Changing a nanobody's contacts with a Streptomyces nitroreductase-family protein, step by step

Target, a nitroreductase/quinone reductase family protein from Streptomyces (possibly one domain of it): MLLTYTGRKSGRRITIPVGYFDWEPGTVLASTFAHSTWIPNLRTGPTGRLRIRGRDYEAVPTVIEDHTAITELLGVFADRKSPREAKMVGLPGDRKPTPEELHEAGAPRRFVLFQLQT
Starting binder, a nanobody of 126 residues: QVQLVESGGGSVQAGGSLRLSCAASGNTIDEYMMGWFRQAPGKEREGVAALVPEYGITYYADSVKGRFTVSLDNAKNTVYLQMNSLKPEDTALYYCAAALFWDGESWTYLEQYDYWGQGTQVTVSA

Here is the predicted structure of the unmutated complex.
């Protein structure tokens, strides 16, 4: 997807490409890393704009950066997603991940849940 | 799973050109972020260029901007790195890498890339 946000220092609109998963209906899950340059702009800003499969959405971000919350999120991810998708986030695809594996896969990552607006 | 094989490395004099290829097999690369990295002797592996195939978005290290071009051939499932105006400091082992769940601005982060080729040597003599 393409994410457009307002840069907190420049005030300019910035567009970046980010990998994502469909999540709940009307919701997408994106990931980045601990050193993300765009996550800080979502904590205090208005809605982001997403382009997904050729369609544009306003979206309300929820940043997930607490390590316990990330571990719980990855547990839900492993239960909902295919073996291929589990491997994309560093989890085993052929069995249920252990709590340690969930924690290790989540440690370098940060997540954003985007609620799409009408 | 994707397997990556680099080719096209070699020796060239300064000012010369080389084209590196990264042939992917086992999966199509259209969902991945593809990166080129290099490692000179005694140095850490560093990002050179990246491509997001879905959008044709490219990133370059400042040291190679205007000299290197990354491109895609979807039909061959292959990424290229065209290297022009080569300098002795470009001498390194060059790696192709693929990231499954990626952030384009984080393109230089090695930990983001799940799959790596064995590398191809580029040597640039003065």
């Amino acid at each position: 997807m393409l994410l457009t946000y307002t840069g907190r220092k420049s005030g300019r609109r910035i567009t970046i490409p980010v990998g994502y998963f469909d999540w709940e209906p009307g919701t997408v899950l994106a990931s980045t890393f601990a050193h993300s340059t765009w996550i800080p702009n979502l904590r205090t800003g208005p809605t982001g704009r997403l382009r997904i499969r050729g369609r544009d959405y306003e979206a309300v971000p929820t940043v997930i950066e607490d390590h316990t919350a990330i571990t719980e999120l990855l547990g839900v991810f492993a239960d909902r997603k295919s073996p291929r998708e589990a491997k994309m986030v560093g989890l085993p695809g052929d069995r249920k991940p252990t709590p340690e594996e969930l924690h290790e896969a989540g440690a370098p990552r940060r997540f954003v849940l985007f609620q799409l607006q009408t | 799973q994707v397997q990556l094989v680099e080719s096209g490395g070699g020796s060239v004099q300064a000012g010369g050109s080389l084209r590196l290829s990264c042939a992917a097999s086992g999966n199509t690369i259209d969902e991945y972020m593809m990166g080129w990295f290099r490692q000179a002797p005694g140095k850490e592996r560093e990002g050179v260029a990246a491509l997001v195939p879905e959008y044709g978005i490219t990133y370059y290290a400042d040291s190679v901007k205007g000299r290197f071009t990354v491109s895609l051939d979807n039909a061959k499932n292959t990424v290229y790195l065209q290297m022009n105006s080569l300098k002795p400091e470009d001498t390194a082992l060059y790696y192709c890498a693929a990231a499954l769940f990626w952030d384009g601005e984080s393109w230089t982060y090695l930990e983001q890339y799940d799959y790596w080729g064995q590398g191809t040597q580029v040597t640039v003599s003065a």

Residues are numbered sequentially along each chain as shown, so the nanobody numbers do not follow an antibody scheme. The site on the target combines strand residues (Met1, Leu2, Ile16, Pro17, Val18, Tyr20, Phe21, Ser31, Thr32, Phe33), nearby loop residues (Gly19, His35, Thr37) and helix residues (Trp38, Arg84, Met88). Much of it is greasy, but Arg84 carries a positive charge, and Thr32 and Trp38 can form hydrogen bonds.

In the starting design, the binder's third loop, CDR3, does most of the work. Phe101 and Trp102 pack around Gly19, Asp103 hydrogen-bonds to Thr32 and Trp38, and Tyr109 and Gln112 lie against Phe33. In CDR2, Val52, Tyr55, Ile57 and Tyr59 gather on Pro17. In CDR1, Glu31 forms a salt bridge with Arg84.

The structures and binding effects described here are all computed; plausible as they may be, they are predictions, not measurements. Each step changes the working design, which is replaced only when a variant is predicted to bind better.

Q: Is it correct to say that the variant with tryptophan in place of Leu100, leucine in place of Phe101 and isoleucine in place of Ser106 is predicted to outperform the starting design in binding the target?
A: Correct; it is predicted to bind better, and it becomes the working design. All three positions are in CDR3. Leu100 packs on the target's Met88, while Trp100 also reaches Arg84 and Lys87. Leu101 keeps Phe101's contacts with Gly19, Phe21, Ser31 and Met88 but loses Tyr20. Ser106 makes only marginal contact, whereas Ile106 packs on Phe33 and His35. The added greasy contact may help, though the three substitutions cannot be separated.

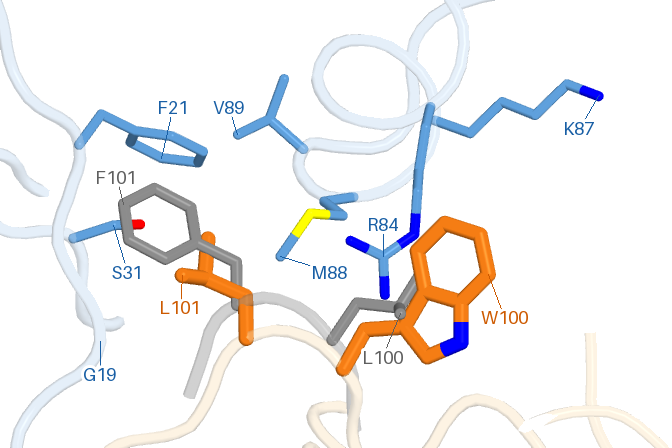
Tryptophan in place of Leu100 and leucine in place of Phe101, near target residues Gly19, Phe21, Arg84 and Met88; old side chains are gray, new ones orange and the target's residues blue. In every panel, a dashed line is a polar contact in that particular model; some don't hold up in repeat predictions, and the text doesn't count them.

Q: Is the target predicted to be bound less tightly after phenylalanine in place of Tyr109?
A: No, about equally tightly, so the working design stays as it is. This CDR3 residue packs on the target's Phe33 and His35 both before and after the substitution. Phenylalanine is tyrosine without the hydroxyl, so that group probably contributes little here.

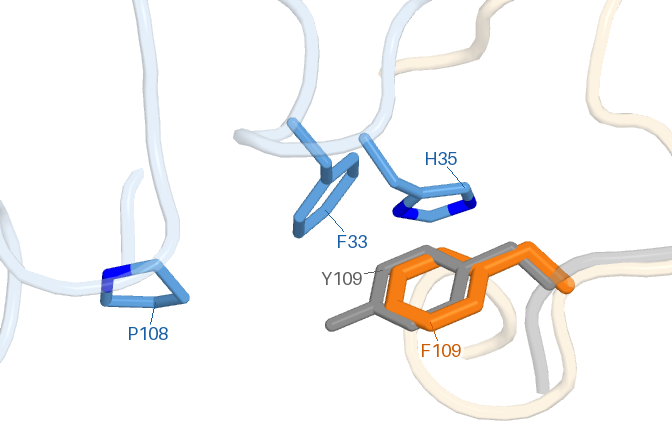
Phenylalanine in place of Tyr109, with target residues Phe33, His35 and Pro108.

Q: When you have a moment, I would like to know how the variant with proline in place of Val52, lysine in place of Tyr59 and tryptophan in place of Leu101 compares with the working design in predicted affinity.
A: It falls far short, and is not carried forward. In the working design, CDR2 residue Val52 packs on the target's Pro17, Tyr59 only grazes it, and CDR3 residue Leu101 packs on Gly19, Phe21, Ser31 and Met88. The variant's binding pose is too uncertain for its contacts to be read, so they cannot show which substitution does the harm.

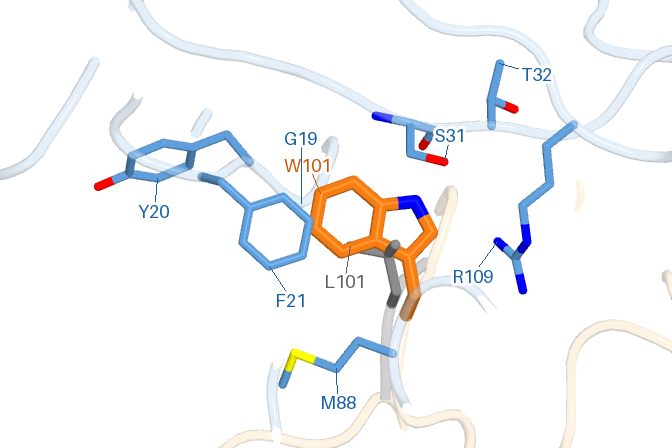
Tryptophan in place of Leu101, with target residues Gly19, Phe21, Ser31 and Met88 among those drawn.

Q: Is it correct to say that the variant with methionine in place of Tyr109 is predicted to outperform the working design?
A: Incorrect; the two are predicted to be about on par, and the working design is kept. Met109 packs on the target's Phe33 and His35, just as Tyr109 does, and the binder's Trp102 gains contact with Gly19. Methionine is not aromatic, so a ring does not seem essential at this position.

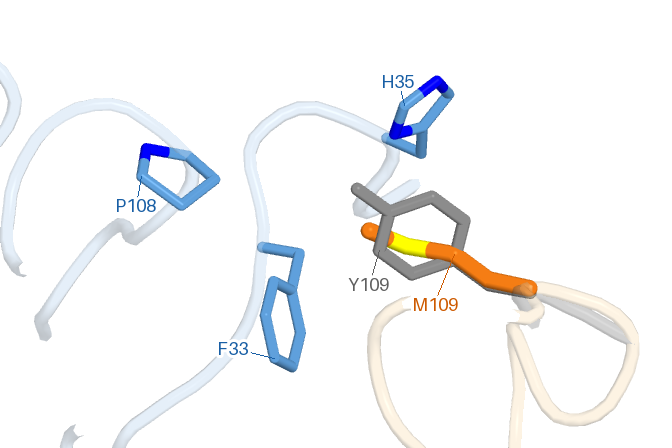
Methionine in place of Tyr109, with target residues Phe33, His35 and Pro108.

Q: Is the target predicted to be bound less tightly after leucine in place of Ile57, lysine in place of Tyr59 and asparagine in place of Tyr109?
A: Yes, far less tightly, and the working design does not change. Before the step, Ile57 packs on the target's Pro17, Tyr59 lies at its edge, and Tyr109 covers Phe33 and His35. Afterwards the model gives no dependable placement of the binder. The loss belongs to the set of three, and no single substitution can be blamed.

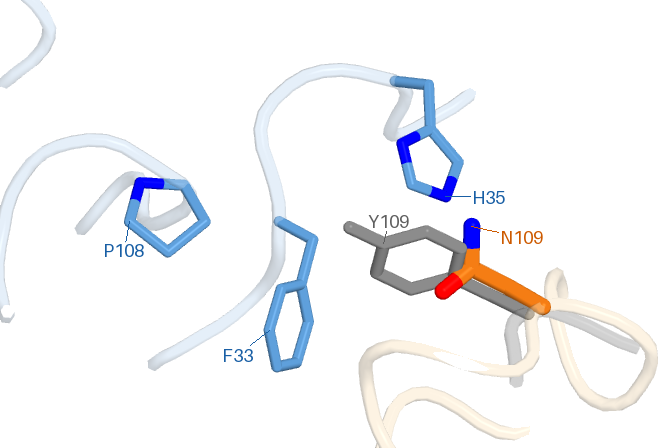
Asparagine in place of Tyr109, with target residues Phe33, His35 and Pro108.

Q: When you have a moment, I would like to know how the variant with tyrosine in place of Ile106 compares with the working design in predicted affinity.
A: It falls far short, so Ile106 remains. Ile106 packs on the target's Phe33 and His35. Tyr106 keeps both contacts, adds Ser36, and hydrogen-bonds to the backbone of His35 and Ser36. Elsewhere, though, the binder loses Glu31's salt bridge with Arg84, Trp100's packing on Arg84 and Tyr55's packing on Pro17. Perhaps the larger side chain disturbs the fit of the other loops; its local gains do not make up for it.

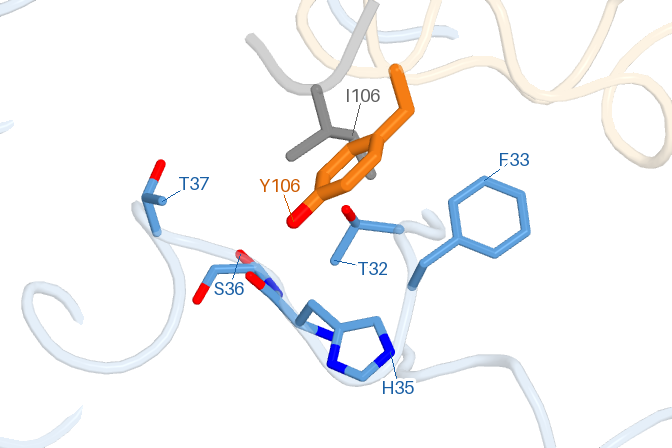
Tyrosine in place of Ile106, with target residues Phe33, His35 and Ser36 among those drawn.

Q: Is it correct to say that the variant with phenylalanine in place of Ile57, proline in place of Tyr59 and proline in place of Tyr109 is predicted to outperform the working design?
A: Incorrect; it is predicted to do far worse, and it is dropped. The residues replaced are Ile57, which packs on the target's Pro17, Tyr59, which hardly meets it, and Tyr109, which packs on Phe33 and His35. The new contacts cannot be trusted because the pose is unresolved, and the three effects remain entangled.

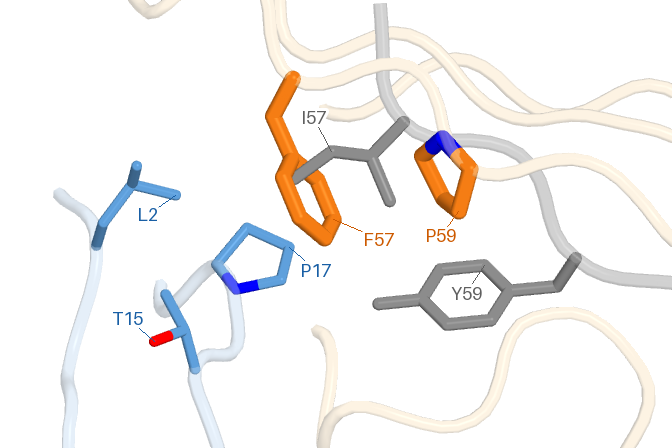
Phenylalanine in place of Ile57 and proline in place of Tyr59, with target residues Leu2, Thr15 and Pro17.

Q: Is the target predicted to be bound less tightly after tyrosine in place of Trp102?
A: No, more tightly, and Tyr102 joins the working design. Trp102, in CDR3, packs on the target's Pro17 and Val18, and its backbone pairs with that of Gly19 through a hydrogen bond. Tyr102 keeps the Pro17 contact and the backbone bond but gives up Val18. The contact list alone does not explain the gain; a smaller aromatic side chain may simply fit better.

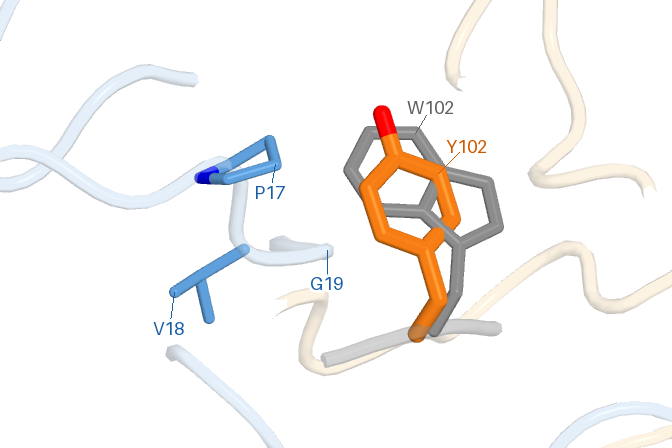
Tyrosine in place of Trp102, with target residues Pro17, Val18 and Gly19.

Q: When you have a moment, I would like to know how the variant with glutamine in place of Leu101 compares with the working design in predicted affinity.
A: It matches the working design closely, so Leu101 is retained. Leu101 packs on the target's Gly19, Phe21 and Ser31; Gln101 holds on to Gly19 and Phe21 and exchanges Ser31 for Met88. The two side chains are of similar length, which may be why this spot tolerates the more polar one.

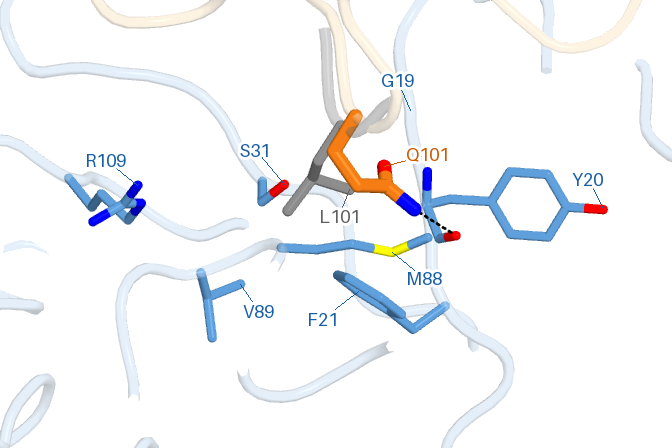
Glutamine in place of Leu101, with target residues Gly19, Phe21, Ser31 and Met88 among those drawn.

Q: Is it correct to say that the variant with methionine in place of Gly104 is predicted to outperform the working design?
A: Incorrect; it is predicted to underperform, and Gly104 stays. This CDR3 glycine forms a backbone-to-backbone hydrogen bond with the target's Pro17. Met104 keeps that bond and also packs on Pro17, while the binder's Tyr32 gains a hydrogen bond to Arg84. The contacts therefore do not account for the loss, though the added bulk may carry a cost they do not show.

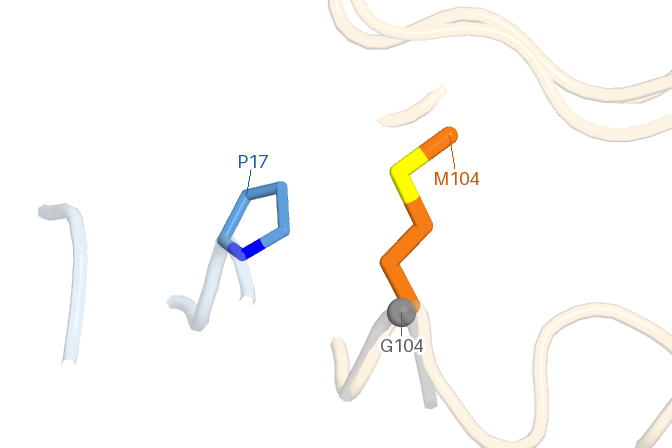
Methionine in place of Gly104, with target residue Pro17.

Q: Is the target predicted to be bound less tightly after methionine in place of Gln112?
A: No, about equally tightly, and the working design is unchanged. Gln112, late in CDR3, packs on the target's Phe33, and so does Met112. Swapping a polar side chain for a greasy one of similar size appears to make little difference here.

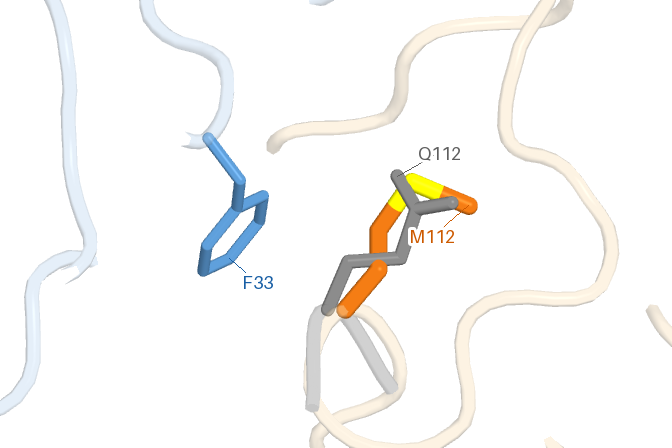
Methionine in place of Gln112, with target residue Phe33.

Q: When you have a moment, I would like to know how the variant with leucine in place of Asp103 compares with the working design in predicted affinity.
A: It falls far short, so Asp103 is kept. This CDR3 aspartate hydrogen-bonds to the target's Thr32 and Trp38 and packs on both. Leu103 packs on Thr32 and Phe33 but has no polar group with which to replace those bonds, a likely reason for the drop. The binder's Glu105 also loses its packing on Ile16.

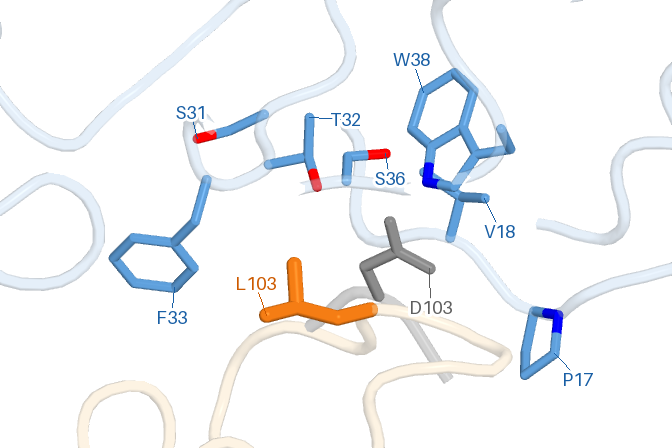
Leucine in place of Asp103, with target residues Thr32, Phe33 and Trp38 among those drawn.

Q: Is it correct to say that the variant with asparagine in place of Tyr55 is predicted to outperform the working design?
A: Incorrect; it is predicted to do worse, and Tyr55 remains. In CDR2, the tyrosine side chain hydrogen-bonds to the backbone of the target's Met1 and packs on Met1, Leu2 and Pro17. Asn55 packs only on Leu2, although the binder's Tyr59 gains contact with Pro17. The smaller side chain probably cannot cover the same surface.

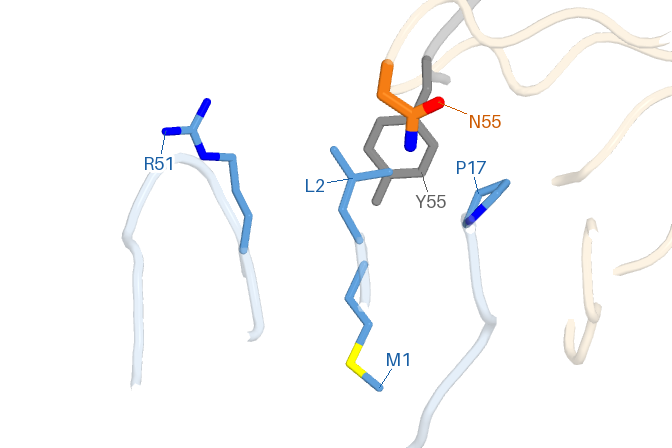
Asparagine in place of Tyr55, with target residues Met1, Leu2, Pro17 and Arg51.

Q: Is the target predicted to be bound less tightly after histidine in place of Asp103?
A: Yes, far less tightly, and the working design stands. The step removes the aspartate that hydrogen-bonds to the target's Thr32 and Trp38. Histidine is polar too, but it lacks aspartate's negative charge, which may matter. With no reliable pose for the variant, its contacts cannot settle the question.

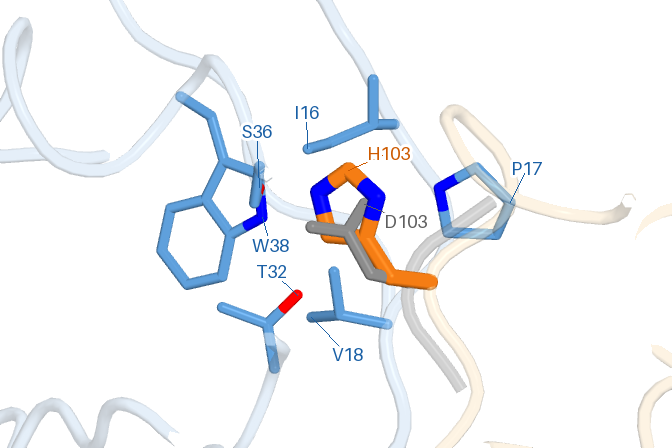
Histidine in place of Asp103, with target residues Thr32 and Trp38 among those drawn.

Q: When you have a moment, I would like to know how the variant with isoleucine in place of Tyr102, glutamate in place of Asp103 and glutamine in place of Tyr109 compares with the working design in predicted affinity.
A: It falls far short, and none of the three is adopted. Ile102 keeps the packing on the target's Pro17 and the backbone bond with Gly19, and Glu103 keeps the hydrogen bonds to and packing on Thr32 and Trp38. Gln109 loses Phe33 but hydrogen-bonds to His35. Elsewhere, Tyr59 gains Pro17 and Glu105 loses its hydrogen bond to Tyr5. So many contacts survive that they hardly explain so large a drop, and the substitutions cannot be judged singly.

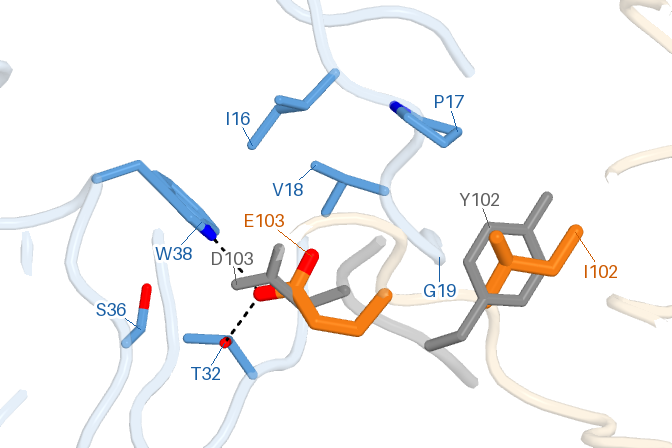
Isoleucine in place of Tyr102 and glutamate in place of Asp103, with target residues Pro17, Gly19, Thr32 and Trp38 among those drawn.

Q: Is it correct to say that the variant with glutamate in place of Trp100 is predicted to outperform the working design?
A: Correct; it is predicted to bind better, and Glu100 is carried forward. In the working design at this point, Trp100 packs on the target's Met88. Glu100 keeps that contact and adds a salt bridge with Arg84. The pairing of opposite charges is a likely source of the gain.

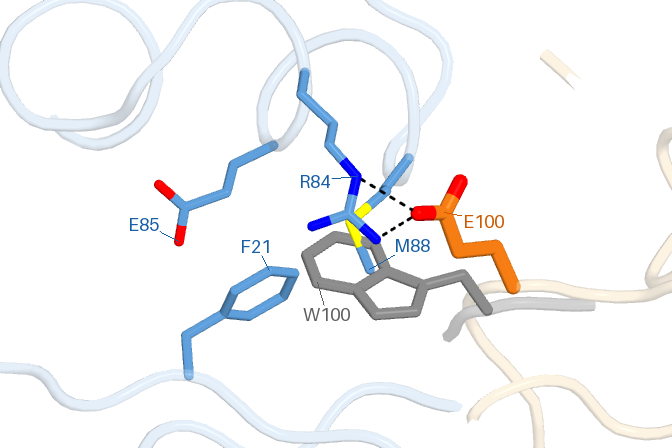
Glutamate in place of Trp100, with target residues Phe21, Arg84, Glu85 and Met88.

Q: Is the target predicted to be bound less tightly after phenylalanine in place of Asp103?
A: Yes, far less tightly, so Asp103 stays in the working design. Phe103 packs on the target's Val18, Ser31 and Thr32, but the hydrogen bonds to Thr32 and Trp38 are gone. Glu105 gains packing on Trp38, while Leu101 loses Ser31. The likely reason is that an aromatic ring cannot stand in for the acid's polar contacts.

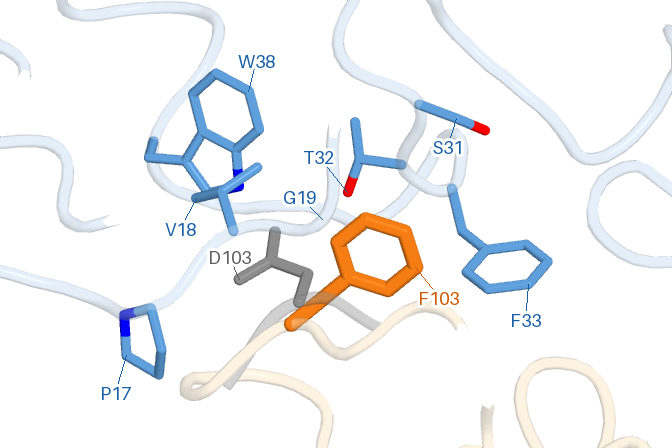
Phenylalanine in place of Asp103, with target residues Val18, Ser31, Thr32 and Trp38 among those drawn.

The best design overall is therefore the one that took on glutamate at position 100. It differs from the start at four positions, with Glu100, Leu101, Tyr102 and Ile106, and is predicted to bind far better than the starting design.

Final binder: QVQLVESGGGSVQAGGSLRLSCAASGNTIDEYMMGWFRQAPGKEREGVAALVPEYGITYYADSVKGRFTVSLDNAKNTVYLQMNSLKPEDTALYYCAAAELYDGEIWTYLEQYDYWGQGTQVTVSA

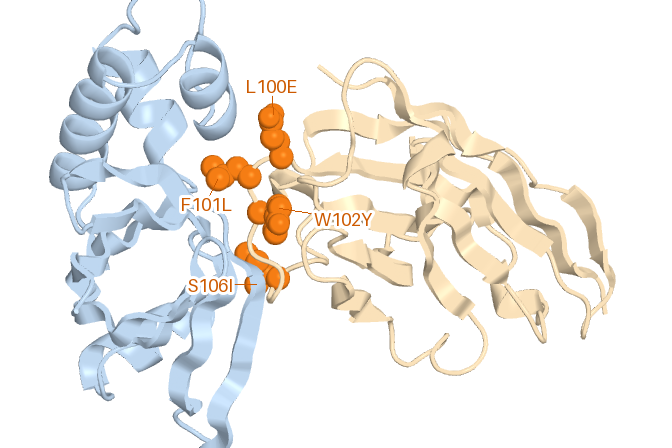
The whole final complex, with the target in pale blue, the binder in pale orange and the side chains that differ from the start as orange spheres.

What does this target want from a binder? The predictions favor, above all, an aspartate at position 103, facing Thr32 and Trp38. Leucine, histidine and phenylalanine each do far worse there; glutamate is tried only alongside other substitutions, so its own effect is unknown.

At position 100 they favor an acid that can pair with Arg84 while still touching Met88. Position 102 does better with tyrosine than with tryptophan, against Pro17 and Gly19. Position 104 is best left as glycine, and position 55 as tyrosine, which covers Met1, Leu2 and Pro17.

Position 106 suits isoleucine against Phe33 and His35, and tyrosine is one to avoid. The original serine is replaced only as part of a set, so the benefit of isoleucine over it is less certain.

Other positions are more forgiving. Tyrosine, phenylalanine and methionine are about equal at 109, as are leucine and glutamine at 101, and glutamine and methionine at 112. Asparagine, proline and glutamine at 109, and tryptophan at 101, appear only in sets that fail badly in the predictions, which is a reason for caution rather than a verdict. The same holds for the changes at 52, 57 and 59, near Pro17. Glu105, which hydrogen-bonds to Tyr5 and Thr37 in the final design, is never varied, so its importance remains untested.